Engineer: The target is a phage tail protein, or possibly one domain of it: MAKSLKELALAKMSGFRHKIITVPEWDGVKVVLREPSGEGWLRWQEIAKSGADEEGEVSVSEKAHRNLCADVVLFIDVLCDTNKQPVFSVDEEDQVREIYGPVHSRLLKQALDLINSADEAREKSQPPA

The starting design is a 92-residue minibinder: SEYMERLARRFIREFKEFRRKNPKASREEVRRFIRRFMRRHRGPHFNPYNRNQMFRFLWYMRQLGELNSKDQEEILDIMMEEVEAAEARARQ

Computed backbone of the complex, before any changes:
């Protein structure tokens, strides 16, 4: 029996694009990447704007720190295990920031690629009339 | 995936040239520049009036890190204001 409309609407991942990725650097573990939520983007936006009142003279170090903080927020939002549960919570931002590196940046970029993937596939694959 | 990054690089190049030619451009002059860019690049690979696609574009622009913080914030504000205005018109 197919799931009810209500069950589908309440399911985790409902309405989010996602995909399973193998992470070679993590002994080949599988993770689920999800496109960022609206809340993830709002948090990213707030951090991106946090120096607005400073007349535009933000140090290179402070700019790099804000970029890192913003990316960590998005990374936490998009990374799930294969049971589609978040791997990290928002309370773990400091811990994730301390270890954030090239693998995490690559995974975040792959999650962001989900935003356009269906549109790109449709444009390449023109259906027959 | 490479399309959005290339588009962000193009925007940065064009914005730097705009700023060089117009160092005291008002916010409205910057908005007109941004509107022209958004209209020119609306197409099958990028809908600048789709909120999530615009956020993805802005993410690439910030990752490239070639604009100062004041310009990045002004651009983010203006582009998202243009998205909101387009959403408001669609509701009427």
């Amino acid at each position: 029996m197919a799931k009810s409309l209500k069950e589908l609407a309440l399911a985790k991942m409902s309405g989010f694009r996602h995909k399973i990725i193998t992470v070679p650097e993590w002994d080949g573990v599988k993770v689920v990447l999800r496109e960022p939520s609206g809340e993830g983007w709002l948090r990213w936006q707030e951090i991106a704007k946090s120096g607005a009142d400073e007349e535009g003279e933000v140090s290179v170090s402070e700019k790099a720190h804000r970029n890192l903080c913003a990316d960590v927020v998005l990374f936490i939002d998009v990374l799930c295990d294969t049971n589609k549960q978040p791997v990290f919570s928002v309370d773990e931002e400091d811990q994730v920031r301390e270890i954030y590196g090239p693998v995490h940046s690559r995974l975040l970029k792959q999650a962001l690629d989900l935003i356009n993937s269906a549109d790109e596939a449709r444009e390449k694959s023109q259906p027959p009339a | 995936s490479e399309y959005m990054e290339r588009l962000a690089r193009r925007f940065i190049r064009e914005f730097k040239e705009f700023r060089r030619k117009n160092p005291k451009a008002s916010r409205e002059e910057v908005r007109r520049f941004i509107r022209r860019f958004m209209r020119r690049h609306r197409g099958p690979h990028f809908n600048p009036y789709n909120r999530n696609q615009m956020f993805r574009f802005l993410w690439y622009m910030r990752q490239l890190g070639e604009l100062n913080s004041k310009d990045q914030e002004e651009i983010l504000d203006i582009m998202m204001e243009e998205v909101e205005a387009a959403e408001a018109r669609a509701r009427q």

Where do they meet?

Analyst: Every structure and outcome here is computed, and nothing is measured. The binder's helix 3 lies across a hydrophobic patch formed by target Trp41, Trp44, Leu112 and Ile115, bordered by polar Asn67, Asp71 and Asn116. Binder helix 4 rests against target Lys49.

Engineer: Call the best design so far the parent. What happens in a round with L58Y in helix 3 and N68M in the following loop?

Analyst: Computed binding is about level, and the parent changes only for an improvement. Binder Tyr58 presses on target Trp44, which leucine only grazes, but the pose shifts and binder Arg56 loses its salt bridge to target Asp113.

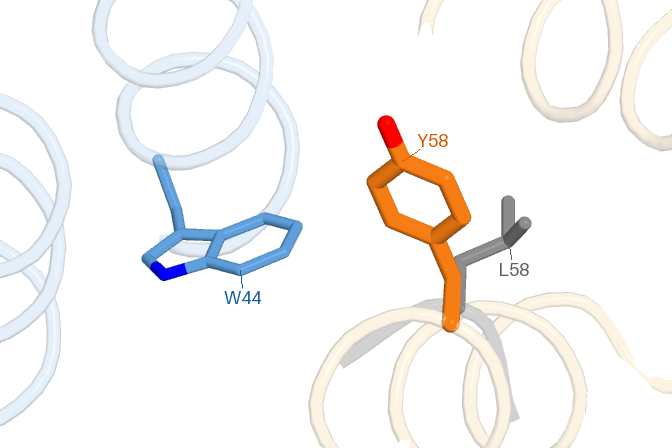
L58Y beside target Trp44, with the old side chain gray, the new one orange and target residues blue. These views use one predicted model apiece and draw its polar contacts as dashes; the text goes by what most predictions agree on, which may be fewer bonds.

Engineer: What about Q53L, in helix 3?

Analyst: Predicted affinity decreases. Leucine still touches target Ile115 but cannot make glutamine's hydrogen bonds to target Asn116 and Asp119, which suggests that this edge prefers a polar side chain.

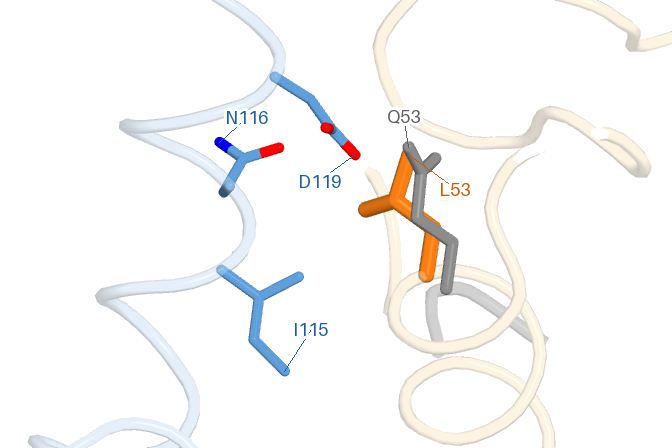
Q53L with target Ile115, Asn116 and Asp119.

Engineer: And Q53W together with S69W, in helix 4?

Analyst: The predicted effect is strongly negative. No reliable pose emerges, so the new contacts are unknown. Either bulky ring could be responsible.

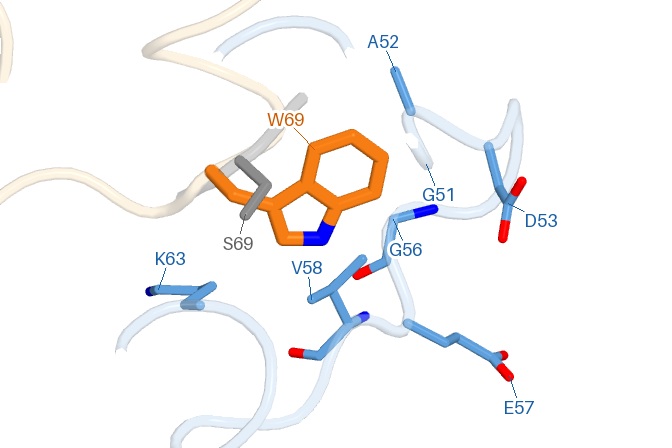
S69W with target Ala52, Glu57, Val58 and Lys63.

Engineer: How does D77E, in helix 4, fare?

Analyst: Predicted affinity hardly moves. Glutamate stays against target Lys49 without aspartate's salt bridge, so that bridge seems dispensable.

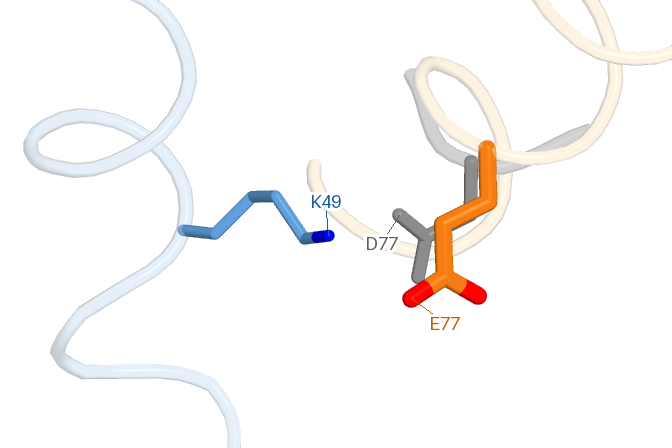
D77E beside target Lys49.

Engineer: What does L67Y do, in the loop between helices 3 and 4?

Analyst: Computed binding goes down sharply. Leucine only brushes target Lys63, and tyrosine has no lasting target contact, so the contacts don't explain the drop.

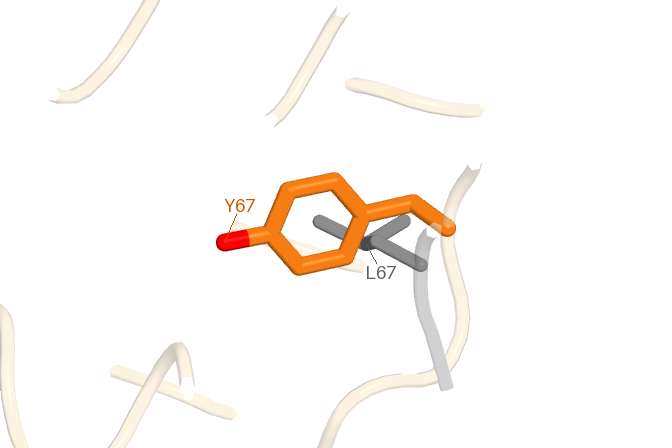
L67Y, with no target residue near enough to draw.

Engineer: And L67D at the same position?

Analyst: This too is expected to be a much weaker binder. Aspartate just reaches target Val60, while binder Glu73 and Leu76 lose their hold on target Lys49. Since both an aromatic and an acid do badly, leucine may help shape the binder's loop.

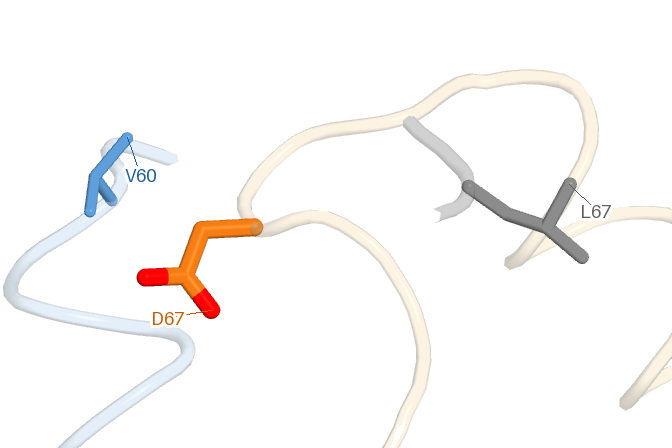
L67D near target Val60, with the old binder laid onto the new pose.

Engineer: What about the loop mutation H45L with K70L in helix 4?

Analyst: The pair is predicted to diminish binding. Binder position 45 loses its faint contacts with target Asn116 and Glu120, while Leu70 meets target Gly56 where lysine has no steady partner. The pose also shifts, and neither mutation can be blamed alone.

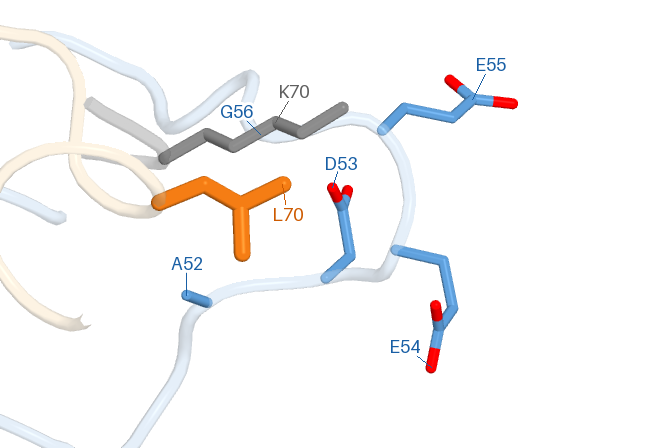
K70L beside the target stretch from Ala52 to Gly56.

Engineer: Back in helix 3, what comes of R62G?

Analyst: Computed binding goes down. Arginine lies against target Trp44 and Ala48 and hydrogen-bonds to target Asn67 and the Arg66 backbone. Glycine offers only a backbone hydrogen bond to Asn67, so the lost side-chain contacts probably matter.

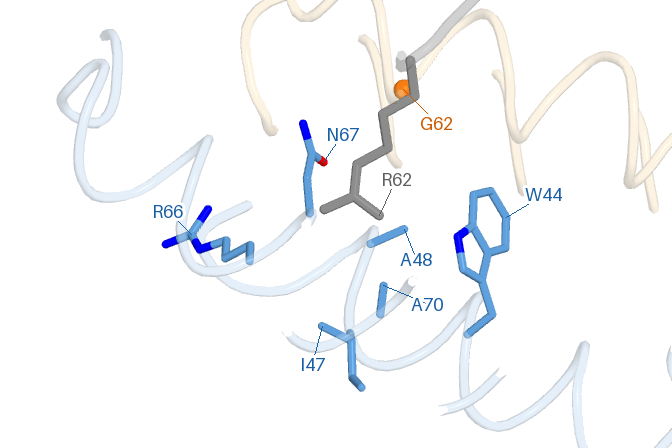
R62G with target Trp44, Ala48, Arg66 and Asn67.

Engineer: And S69T, in helix 4?

Analyst: The predicted effect is neutral. Serine only skims the target, whereas threonine settles against target Ala52 and Val58. Elsewhere, binder Arg56 loses its packing against target Asn116.

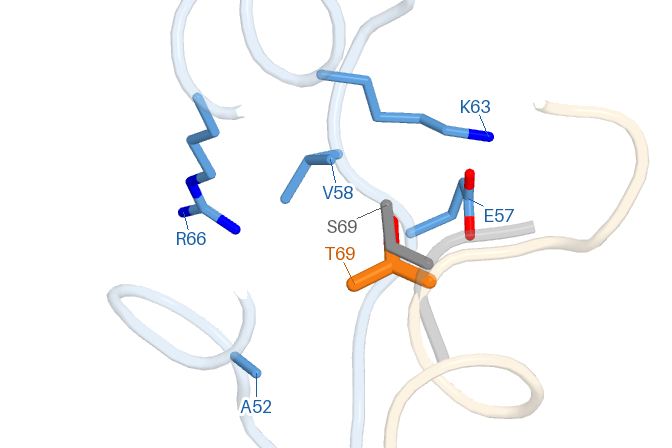
S69T with target Ala52, Glu57, Val58 and Arg66.

Engineer: What does F55T do, in helix 3?

Analyst: Predicted affinity decreases steeply. Phenylalanine sits against target Trp41, Trp44 and Gln45, and with threonine the binder has no dependable placement. A small polar side chain probably cannot cover those aromatic rings, which suggests that binder Phe55 is an anchor.

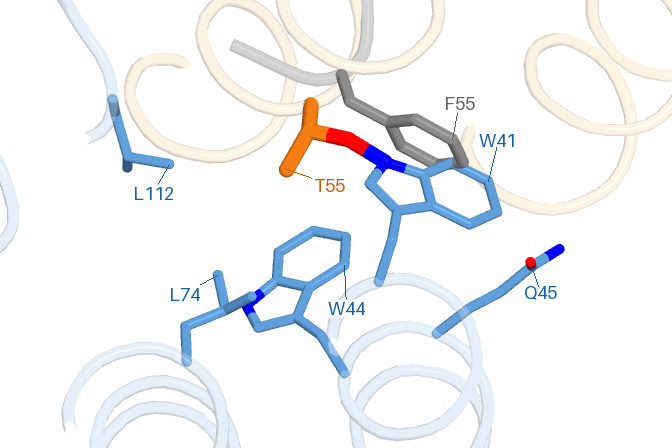
F55T with target Trp41, Trp44 and Gln45.

Engineer: How about N68M alone?

Analyst: Computed binding stays about the same. Asparagine grazes target Lys63, while methionine rests on target Glu57, which also gains a backbone hydrogen bond from binder Ser69. The added contacts bring no clear benefit.

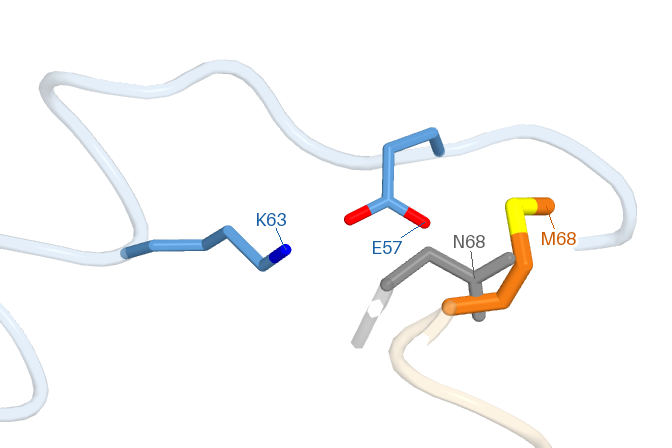
N68M with target Glu57 and Lys63.

Engineer: What happens with R62N?

Analyst: It is predicted to boost binding, and this variant becomes the parent. Asparagine keeps the contact with target Trp44 and a hydrogen bond to target Asn67, without putting a positive charge beside target Arg66. Binder Leu58 also closes onto Trp44. Glycine removes the charge too, so the likely advantage is easing repulsion while keeping a useful side chain.

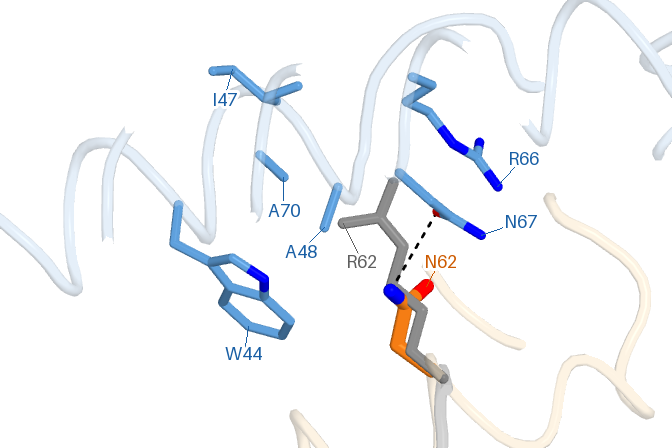
R62N with target Trp44, Arg66 and Asn67.

Engineer: On that parent, what does the loop mutation N68T do?

Analyst: Predicted affinity increases, so it is carried forward with R62N. Threonine itself only brushes target Glu57, much as asparagine brushes target Gly56. Its binder neighbor Ser69, however, gains backbone and side-chain hydrogen bonds to Glu57. The branched threonine may steady the loop in a shape that presents the serine.

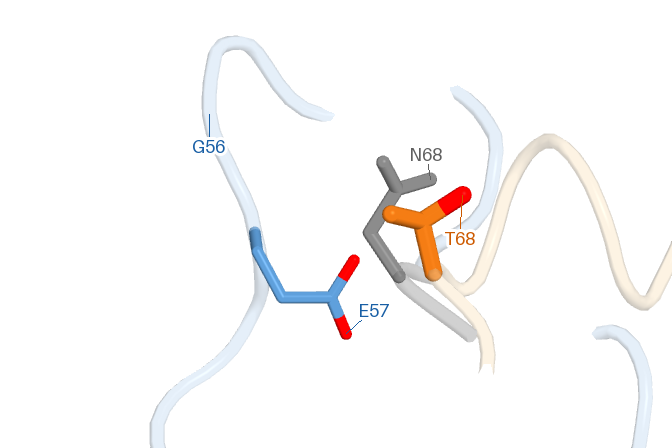
N68T with target Gly56 and Glu57.

Engineer: And Y60Q, in helix 3?

Analyst: Computed binding is essentially unchanged, and the parent stays. Glutamine gives up tyrosine's contact with target Lys109, and binder Arg56 loses its hydrogen bond to the target Leu112 backbone. Neither appears essential.

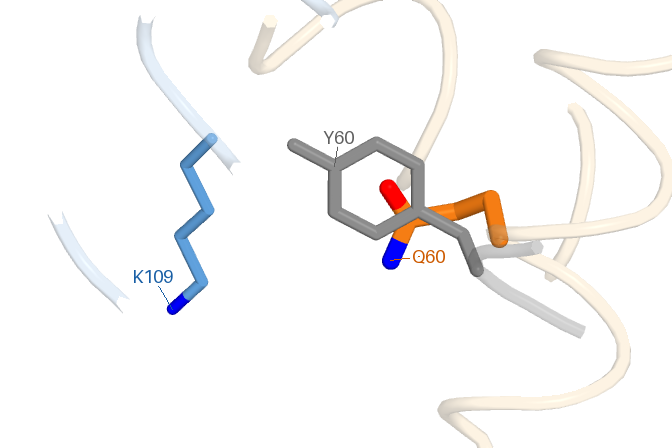
Y60Q beside target Lys109.

Engineer: What does S69T do on the current parent?

Analyst: This time the predicted effect is negative. Serine now touches target Ala52 and hydrogen-bonds to target Glu57 and Arg66, and threonine keeps only the Arg66 bond. The earlier parent has no such Glu57 bonds to lose, which may explain why the same mutation is neutral there.

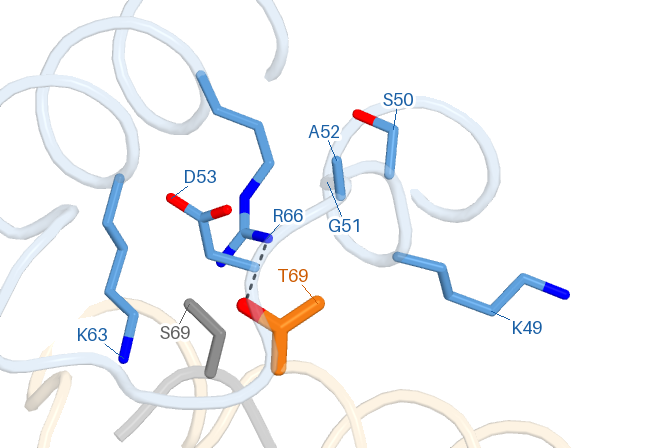
S69T with target Ala52, Lys63 and Arg66.

Engineer: How about two loop mutations, P44V and L67R?

Analyst: Computed binding goes down a long way. Valine reaches target Asp119 and Glu123, while arginine leans on target Lys63 without leucine's backbone hydrogen bond. The pose shifts, parting binder Phe55 from target Trp44. The result resembles the other replacements of binder Leu67, though this round cannot separate the two mutations.

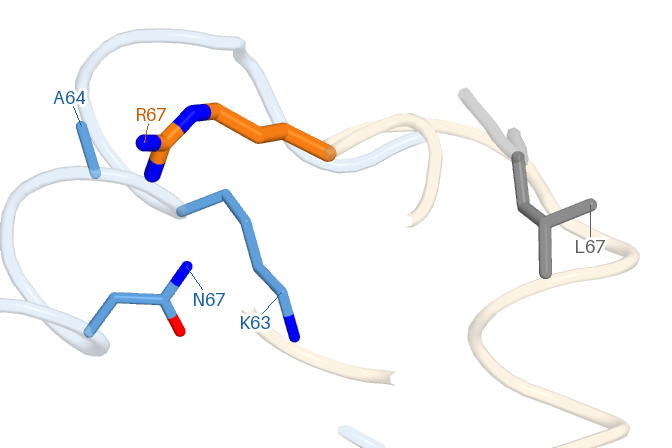
L67R with target Lys63, Ala64 and Asn67, with the old binder laid onto the new pose.

Engineer: And P44N with T68Y?

Analyst: Predicted affinity holds roughly steady, so neither is kept. Where proline only grazes target Glu120, asparagine touches target Asp119 and makes a backbone hydrogen bond to target Ser117. Tyrosine lies more fully on target Glu57 than threonine does, with no net gain for the pair.

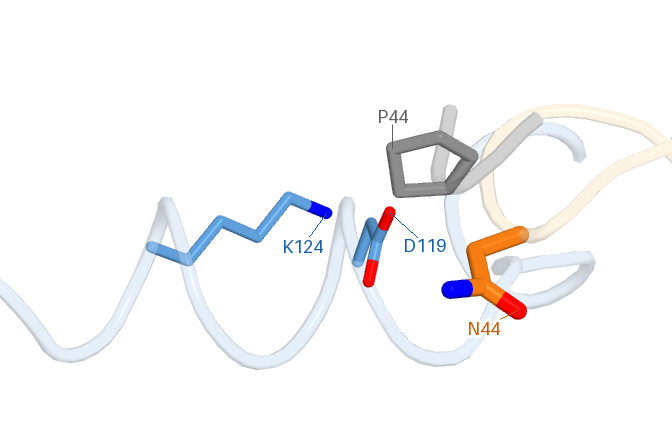
P44N with target Asp119 and Lys124.

Engineer: What about R56L in helix 3 with E73A in helix 4?

Analyst: This is expected to be a stronger binder, and both are kept. Leucine retains the contacts with target Leu112 and Ile115 while giving up arginine's hydrogen bonds and its salt bridge to target Asp113. Alanine still touches target Lys49 but no longer reaches target Ala52. A nonpolar side chain may suit the Leu112 patch better, but neither mutation is tried alone.

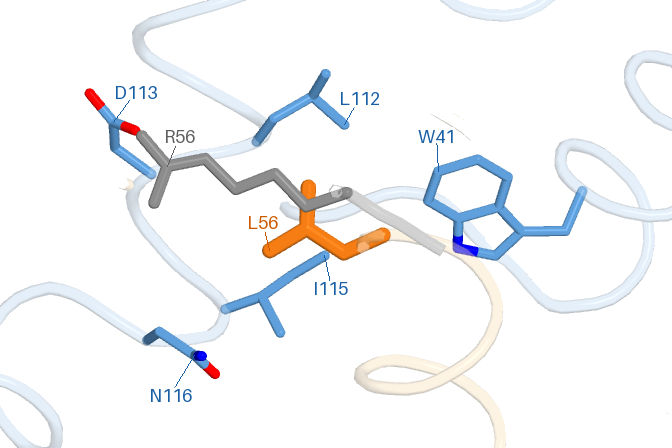
R56L with target Trp41, Leu112, Asp113, Ile115 and Asn116.

Engineer: Which design is best overall?

Analyst: The one carrying R56L, R62N, N68T and E73A. Its predicted binding is far better than the starting design's, and its interface is modelled with confidence: SEYMERLARRFIREFKEFRRKNPKASREEVRRFIRRFMRRHRGPHFNPYNRNQMFLFLWYMNQLGELTSKDQAEILDIMMEEVEAAEARARQ

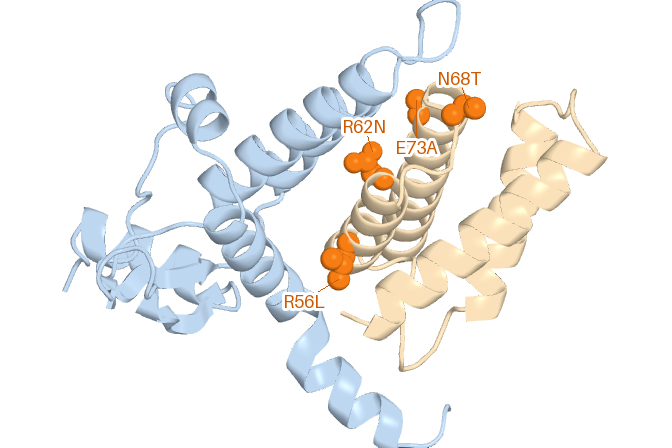
The whole final complex, with the target pale blue, the binder pale orange and the side chains that differ from the start as orange spheres.

Engineer: So what does this target want from a binder?

Analyst: The predictions favor a hydrophobic face on binder helix 3. Aromatic Phe55 and Trp59 cover target Trp41 and Trp44, flanked by binder Leu58 and by Leu56, which meets target Leu112 and Ile115. Neutral polar groups suit the rim: binder Asn62 bonds to target Asn67, and glutamine does better than leucine at binder position 53. Binder Trp59 and Gln63 bond to target Asp71, though neither is varied.

Beyond that helix, the predictions favor binder Leu67, Thr68 and Ser69, with the serine bonding to target Glu57 and Arg66. Binder Ala73, Leu76 and an acid at position 77 surround target Lys49.

They argue against shrinking binder Phe55, replacing Leu67, enlarging Ser69 once its hydrogen bonds form, and giving position 62 either a positive charge or no side chain. Extra contacts at the edges do not by themselves raise predicted affinity.